# Side-chain replacements in an antibody Fv against RelE

The target is the bacterial addiction module toxin RelE.

Target sequence: MTWSVTLAWKVELTDTAKKQLAKLDKTQAQRITKYLRRVMMLEDPRDAGKALTGNFRTYWRYRVGDYRVICELRDDELVIVAVMIGHRSEVYE

Starting Fv, numbered sequentially along each chain: VH: EVQLVQSGAEVKKPGSSVKVSCKASGYTSDDYAMHWVRQAPGQGLEWIGEIRLDIFFKNYNQKFKDRATLTVDKSTSTAYMELSSLRSEDTAVYYCARQDMTEDPKEQKIIWGQGTLVTVSS VL: DIQMTQSPSSVSASVGDRVTITCKASQGINNYLAWYQQKPGKSPKLLIYAANNLQSGVPSRFSDSGSGTDFTLTISSLQPEDFATYFCQQYSPDSNTFGGGTKVEIK

A model of the two together, with the target as the first chain:
Amino acid sequence: MTWSVTLAWKVELTDTAKKQLAKLDKTQAQRITKYLRRVMMLEDPRDAGKALTGNFRTYWRYRVGDYRVICELRDDELVIVAVMIGHRSEVYE
Amino acid sequence: EVQLVQSGAEVKKPGSSVKVSCKASGYTSDDYAMHWVRQAPGQGLEWIGEIRLDIFFKNYNQKFKDRATLTVDKSTSTAYMELSSLRSEDTAVYYCARQDMTEDPKEQKIIWGQGTLVTVSS
Amino acid sequence: DIQMTQSPSSVSASVGDRVTITCKASQGINNYLAWYQQKPGKSPKLLIYAANNLQSGVPSRFSDSGSGTDFTLTISSLQPEDFATYFCQQYSPDSNTFGGGTKVEIK
């Protein structure tokens, strides 16, 4: 292909992810949003992160410091939907 | 290879709580989920919940969400399941089962503990 | 909530018999289906995952057929070590449900 039209991925957040992001301090929220902006610029968002256990190419996990950002990848719409954000303190005592 | 060793059998009174431990021995990473499953005498398997270290989330079977608590102590590689407000129907063998992250999300790389009998009687 | 209906609850069979066990999911589970074998006093042993993938070390006489909501475990020629209880499990994302189990007994 000597000439291509590259369709860019878009990032959307669920209501759950929006509420979680709003509760974070500004610096951590910016780290997460900056990370997602880099992912949406990838040719394939699956070039970063890992598939969730028990999923096949639909749900993806991205690591941002102590956070895990869970996304649904919608190939037909070219949309990355941030579904929820996990923090290590939710599981460790 | 990872092995899971659970705490010993317990006898509890109705209304009390139990905390079952599940210690991983050998090499382990934090890209896994620990499942908890119980089996009442002569009955089938019942999923209680999971604690996912790969995404930092807990999921509970709706039946247990108000009484079960799953935790992990990273320093000792030990997972815990606590069940409160015990009743006689909670008498069962309780299993931990570790599912490791794999490149194929449908692959089941799973290891089971030996089980812990919890008896609830007055 | 995804329910798993497993049948029969028990079967009496002889060594060499073909045994079939079925599981029906209350909705599509995208082949997130596993089969387990359990012997008395032991923890469950994984036989098959992702509906039709035989776990390493499991004999080829064990197989699964089906898709969507209807799945069948087949033991093509029953061996003495196969007398046990068998469970299906769906493990779709965010959900885990076991079937009620099928006890395979000596006739």
């Amino acid at each position: 292909m000597t000439w291509s039209v590259t369709l860019a991925w878009k990032v959307e957040l669920t209501d759950t992810a929006k509420k979680q992001l709003a509760k974070l301090d500004k610096t951590q929220a910016q780290r997460i949003t900056k990370y997602l902006r880099r992912v949406m610029m990838l040719e394939d968002p699956r070039d970063a992160g890992k598939a969730l256990t028990g999923n096949f190419r639909t749900y993806w996990r991205y690591r941002v410091g102590d956070y895990r950002v869970i996304c649904e990848l919608r190939d037909d719409e070219l949309v990355i939907v941030a579904v929820m954000i996990g923090h290590r303190s939710e599981v460790y005592e | 290879e990872v092995q899971l060793v659970q705490s010993g059998a317990e006898v509890k009174k109705p209304g009390s709580s139990v905390k079952v431990s599940c210690k991983a021995s050998g090499y382990t990473s934090d890209d896994y989920a620990m499942h908890w499953v119980r089996q009442a005498p002569g009955q089938g398997l019942e999923w209680i919940g999971e604690i996912r270290l790969d995404i930092f989330f807990k999921n509970y079977n709706q039946k247990f969400k108000d009484r079960a608590t799953l935790t992990v102590d990273k320093s000792t590689s030990t997972a815990y399941m606590e069940l409160s407000s015990l009743r006689s129907e909670d008498t069962a063998v309780y299993y931990c089962a570790r599912q490791d992250m794999t490149e194929d999300p449908k692959e089941q790389k799973i290891i089971w503990g030996q089980g812990t009998l919890v008896t609830v009687s007055s | 909530d995804i329910q798993m209906t497993q049948s029969p609850s028990s079967v009496s069979a002889s060594v060499g018999d073909r045994v079939t066990i079925t599981c029906k999911a209350s909705q599509g589970i995208n082949n997130y289906l596993a089969w387990y074998q359990q012997k008395p006093g032991k923890s469950p042993k994984l036989l098959i995952y992702a509906a039709n993938n035989l776990q390493s070390g499991v004999p080829s006489r064990f197989s699964d057929s089906g898709s969507g909501t209807d799945f069948t475990l087949t033991i093509s020629s029953l061996q003495p070590e196969d007398f046990a209880t068998y469970f299906c499990q769906q493990y779709s994302p965010d959900s885990n449900t076991f079937g009620g189990g099928t006890k395979v007994e000596i006739k």

All structures and binding effects described here are computed predictions, not experimental findings.

## 1. VH D31S/R52G

Variant VH D31S/R52G is predicted to be affinity-lowering. In the starting design, our initial baseline, VH D31 in CDR-H1 forms salt bridges with target K50, R61 and R63, while VH R52 in CDR-H2 only grazes target L52, T53 and V91. Serine cannot supply the negative charge, and glycine may loosen the loop. The candidate has no reliable pose, and either replacement could be responsible.

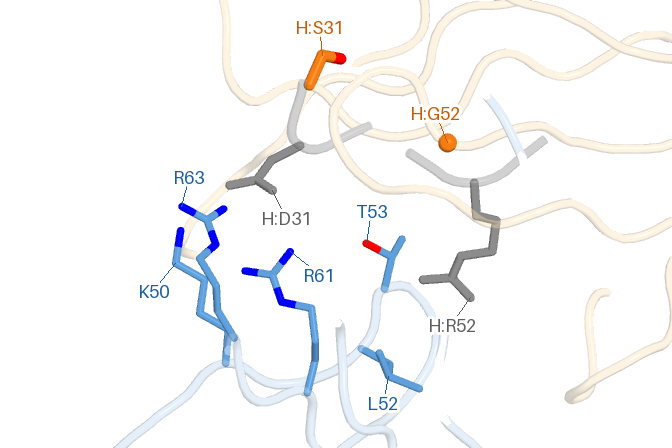
VH D31S/R52G laid onto the baseline pose, with old side chains gray, new ones orange, and target K50, L52, T53, R61 and R63 blue. Throughout, dashed lines are the polar contacts of just the one model drawn; only those that persist from model to model count as bonds in the text.

## 2. VH F57V

VH F57V, when placed in the baseline, unfavorably shifts predicted binding. This CDR-H2 phenylalanine lies against target M84, I85 and G86. Valine is also hydrophobic but probably too short to cover that stretch, although its own contacts cannot be modelled with confidence.

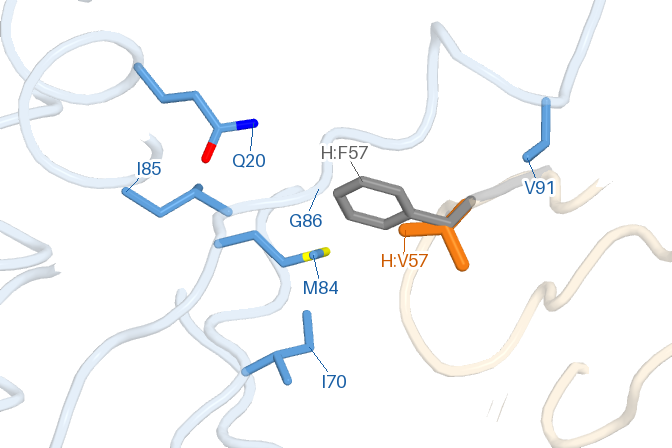
VH F57V laid onto the baseline pose, near target I70, M84, I85 and G86.

## 3. VH R52T

Incorporating VH R52T is expected to reduce affinity. The arginine makes only marginal contact in the baseline, and the candidate's pose is uncertain, so contacts do not explain the loss. This position evidently matters even with VH D31 intact.

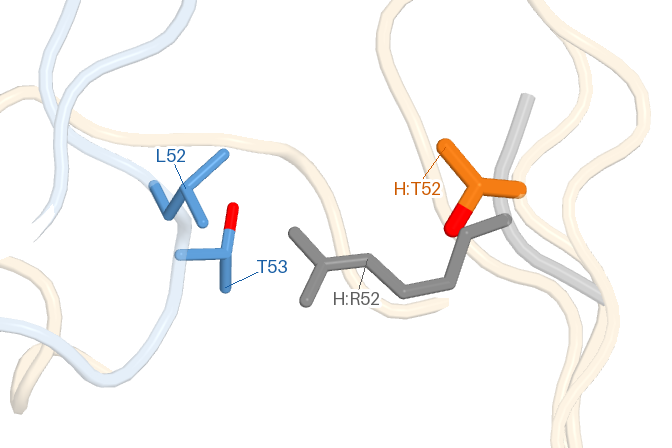
VH R52T laid onto the baseline pose, beside target L52 and T53.

## 4. VH L53Y

The VH L53Y variant is one to drop, with weaker predicted binding. The CDR-H2 leucine rests against target V91 and Y92. No dependable pose emerges with tyrosine, whose larger, rigid ring and polar hydroxyl may fit poorly where an aliphatic side chain sits.

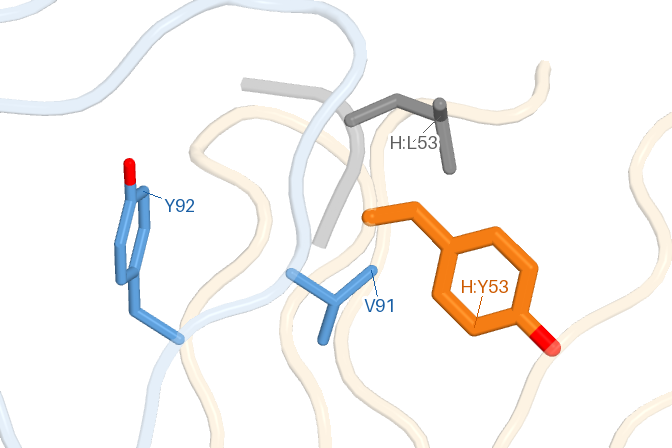
VH L53Y with target V91 and Y92.

## 5. VL Y32Q/P93I

Variant VL Y32Q/P93I is modelled as affinity-enhancing and becomes the baseline. In CDR-L1, VL Y32 hydrogen-bonds to the backbone of target G54, N55 and F56; glutamine gives up those bonds and leans on target F56. In CDR-L3, VL P93 hardly reaches target G54, whereas isoleucine packs against target L52, Y59 and M84.

Elsewhere, VH R52 and D54 gain hydrogen bonds to target T53, while framework VH V72 loses its backbone bond to target V91 and its contact with target Y92. Covering a hydrophobic patch plausibly outweighs the losses, but neither replacement can be credited alone.

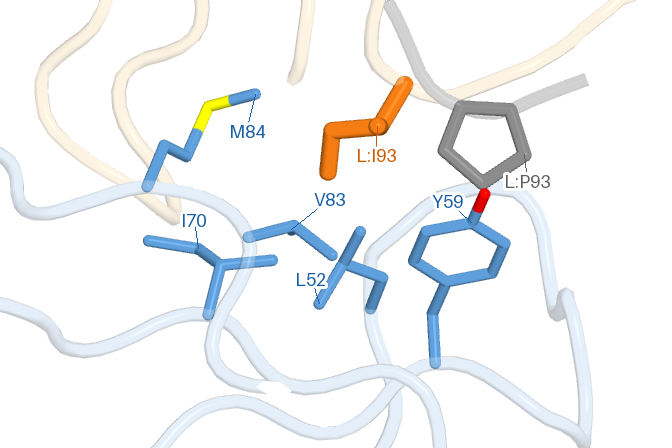
VL P93I, with the old binder laid onto the new pose, near target L52, Y59, I70, V83 and M84.

## 6. VH R52L

Placed in the new baseline, VH R52L shifts predicted binding sharply for the worse. The arginine now donates a hydrogen bond to the backbone of target T53, which a leucine side chain cannot do. The candidate cannot be placed reliably, so the arginine's polarity, charge and reach all remain possible explanations.

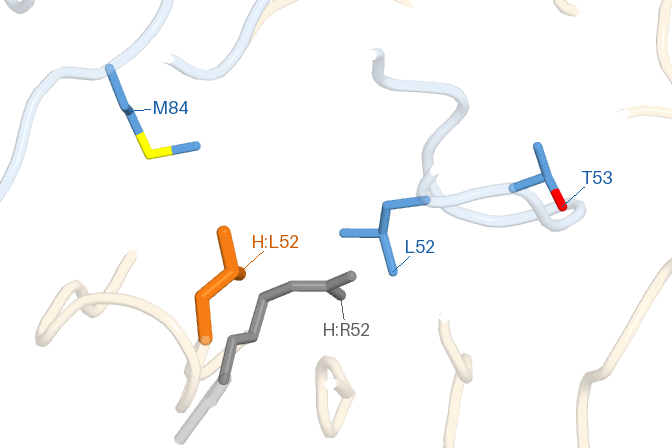
VH R52L with target L52, T53 and M84.

## 7. VH P105T

Incorporating VH P105T is predicted to leave affinity about the same, and the baseline stands. This CDR-H3 proline just brushes target R57, and threonine makes no lasting contact, as might be expected at a peripheral position. The model also loses the hydrogen bonds from VH R52 and D54 to target T53 at no clear cost, suggesting that the arginine's value goes beyond its bond.

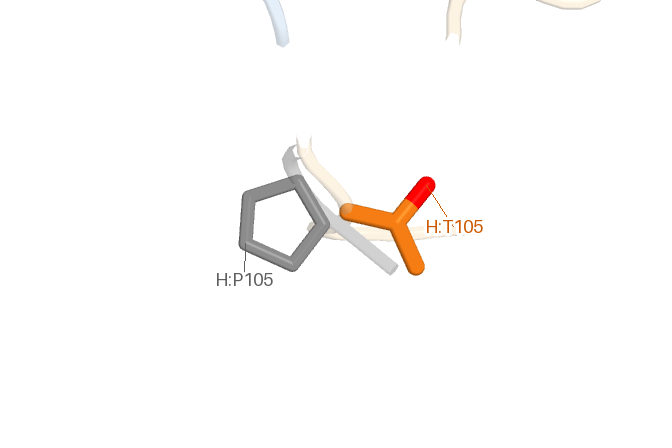
VH P105T, with the old binder laid onto the new pose and no target residue near enough to draw.

## 8. VH K58R

The VH K58R variant is dropped, since it is predicted to bind worse. Both lysine and arginine at this CDR-H2 position touch target V91. Arginine adds a hydrogen bond to the backbone of target E90, but VL Q32 loses contact with target F56. The bulkier group may nudge the Fv out of position; an added hydrogen bond need not be a net gain.

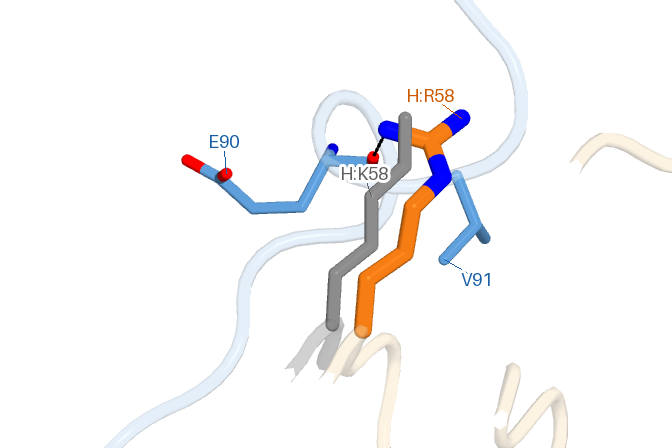
VH K58R with target E90 and V91.

## 9. VH D31N/R52I

Variant VH D31N/R52I is computed to be strongly affinity-lowering. Asparagine keeps roughly the shape of VH D31 but lacks the charge for its salt bridge to target R61. Isoleucine cannot reproduce the bond from VH R52 to the target T53 backbone. No trustworthy pose results, and because replacing the arginine alone is already costly, the aspartate's share is unknown.

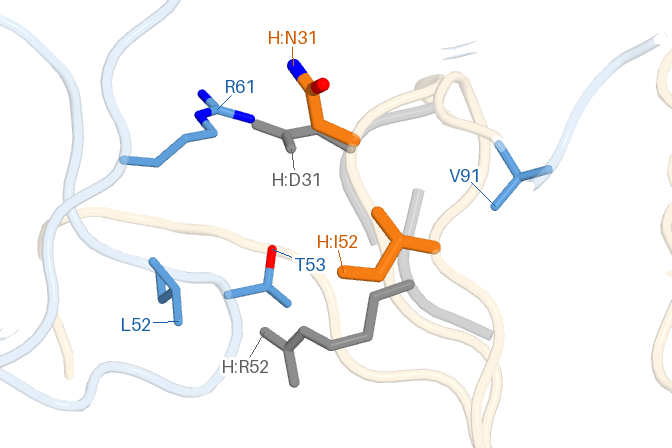
VH D31N/R52I laid onto the baseline pose, near target L52, T53, R61 and V91.

## 10. VH R52L/Q108H

VH R52L/Q108H, introduced into the baseline, gives a large unfavorable shift in modelled binding. The arginine that bonds to target T53 is again removed, along with a CDR-H3 glutamine that merely skims target G54 and N55, and the pose becomes uncertain. VH R52L alone causes a large loss in candidate 6, so we can say only that histidine does not rescue it.

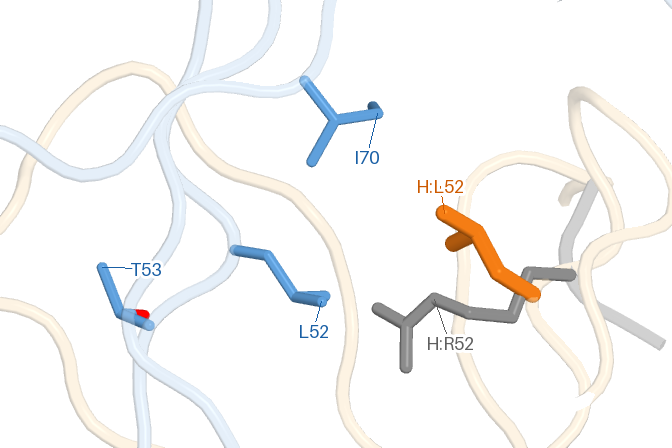
VH R52L with target L52, T53 and I70.

## 11. VL D94F

Incorporating VL D94F is expected to boost affinity, and the replacement joins the baseline. The CDR-L3 aspartate has no stable partner on the target, whereas phenylalanine reaches target V83. Exchanging an unpaired charge for a ring beside a hydrophobic surface is the likely benefit.

Other contacts rearrange too. VH M101 moves from target T53 to K50, VL N30 hydrogen-bonds to target T58, and VL A50 takes over from VL Q32 against target F56. VL I93 loses contact with target M84.

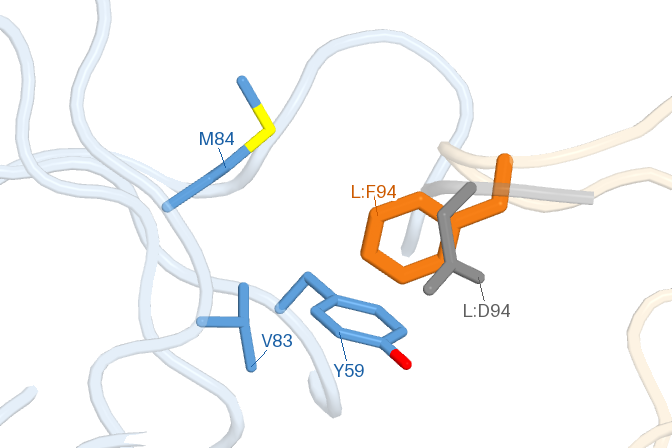
VL D94F with target Y59, V83 and M84.

## 12. VH R52Y

The VH R52Y variant is discarded, with far worse predicted binding. It removes the arginine's bond to the target T53 backbone and yields no convincing pose. Tyrosine is large and can donate a hydrogen bond, so those properties seem insufficient. Taken with the glycine, threonine, leucine and isoleucine candidates, this points to a need for arginine's flexible reach or positive charge.

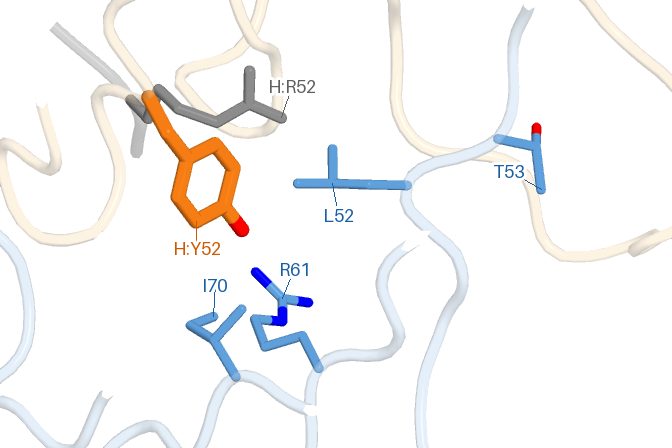
VH R52Y with target L52, T53, R61 and I70.

## 13. VH Q99T

Variant VH Q99T is predicted to be affinity-enhancing and is carried forward. The CDR-H3 glutamine lies against target T53 and G54. Threonine keeps the contact with target G54 and forms a hydrogen bond to target T53.

VH R52 also gains a bond to the target T53 side chain, and VH M101 settles against target A51 and T53. The shorter residue may let VH fit this loop more closely. That apparently offsets the lost contacts of VL N30, A50 and I93 with target T58, F56 and L52, respectively.

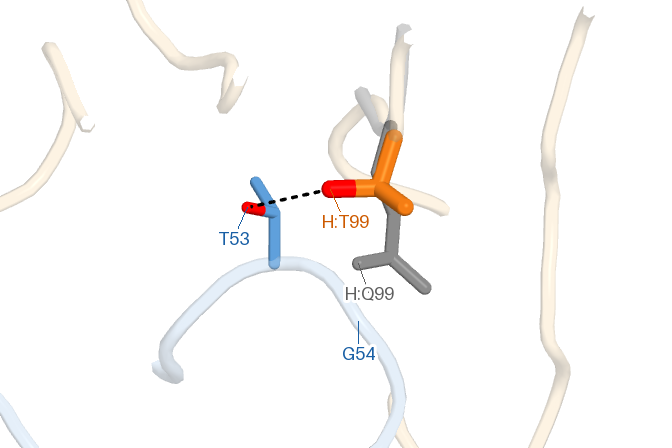
VH Q99T with target T53 and G54.

## 14. VH I55L

VH I55L, when placed in the baseline, leaves predicted binding about where it was and is not adopted. Either isomer at this CDR-H2 position contacts target L52, R61 and I70, so hydrophobic bulk seems to matter more than branching.

Changes elsewhere may cancel out. VH D31 gains a salt bridge to target R63, VH F56 meets target D66, and the VH D100 backbone bonds to target T53, while VH R52 and D54 lose hydrogen bonds to that threonine.

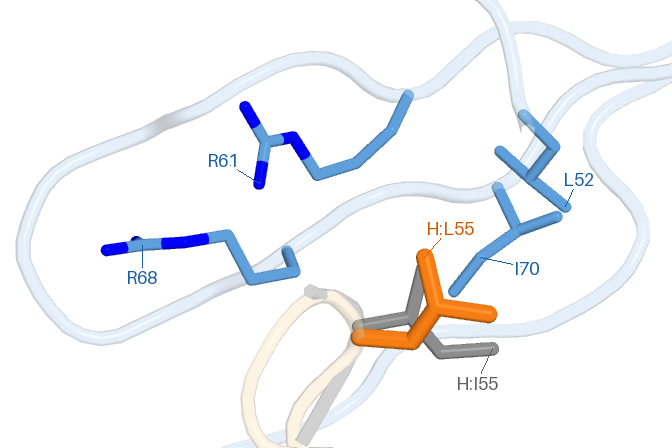
VH I55L with target L52, R61, R68 and I70.

## 15. VH D100R

Incorporating VH D100R is predicted to reduce affinity, so the aspartate stays. It scarcely touches target T53, and arginine finds no steady partner. Its CDR-H3 neighbours shift, however: VH T99 loses contact with target G54, and VH M101 leaves target A51 and T53 for G54. The larger, oppositely charged side chain may disturb how the loop presents these residues.

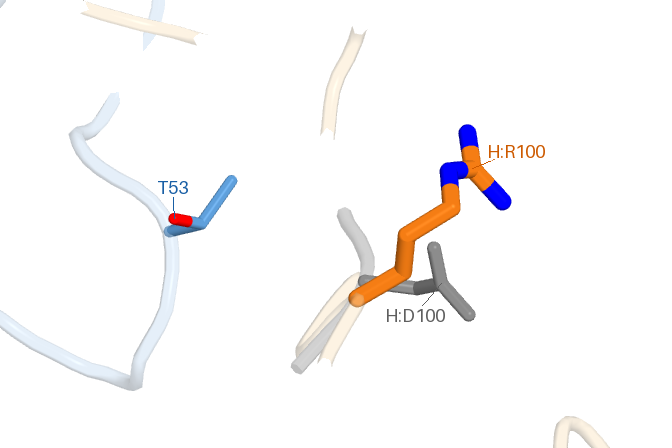
VH D100R with target T53.

## The final design and what RelE wants from a binder

The best design overall is candidate 13, which carries VH Q99T and VL Y32Q/P93I/D94F. It is predicted to bind far better than the start, and its interface is modelled with confidence.

Final Fv: VH: EVQLVQSGAEVKKPGSSVKVSCKASGYTSDDYAMHWVRQAPGQGLEWIGEIRLDIFFKNYNQKFKDRATLTVDKSTSTAYMELSSLRSEDTAVYYCARTDMTEDPKEQKIIWGQGTLVTVSS VL: DIQMTQSPSSVSASVGDRVTITCKASQGINNQLAWYQQKPGKSPKLLIYAANNLQSGVPSRFSDSGSGTDFTLTISSLQPEDFATYFCQQYSIFSNTFGGGTKVEIK

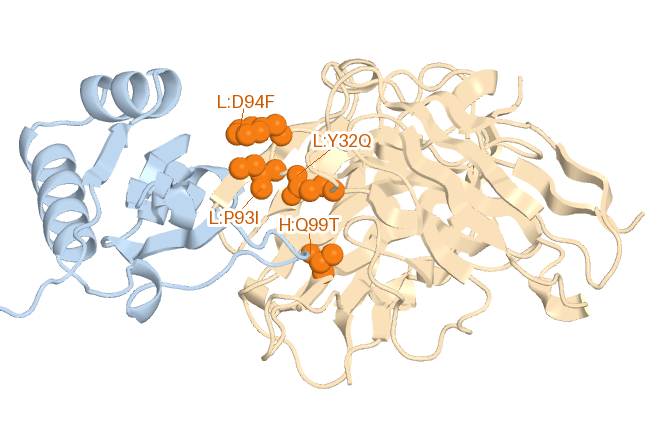
The final complex, with the target pale blue, the binder pale orange, and side chains that differ from the start as orange spheres.

The predictions favor a CDR-H2 rich in hydrophobic side chains. VH L53 meets target V91 and Y92, isoleucine or leucine at VH 55 covers target L52, R61 and I70, and the ring of VH F57 rests on target M84. VH F56, never varied here, lies across the surface around target H87 and V91.

Around target T53, they favor polar partners: arginine at VH 52 above all, and threonine at VH 99, with the untested VH D54 also hydrogen-bonding there. Acidic VH D31 complements target K50 and R61, although no candidate isolates its contribution.

On VL, they favor a hydrophobic CDR-L3. In the final model, VL F94 lies against target M84 and VL I93 against target F56 and Y59. The evidence for that isoleucine is shared with VL Q32, which also touches target F56.

The predictions argue against replacing VH R52, shrinking VH F57 to valine, enlarging VH L53 to tyrosine, or putting arginine at VH 58 or VH 100. They also caution against treating sparse contact as freedom to change a residue: VH P105 tolerates threonine, but VH R52 and D100 are sensitive even in models where they hardly reach the target.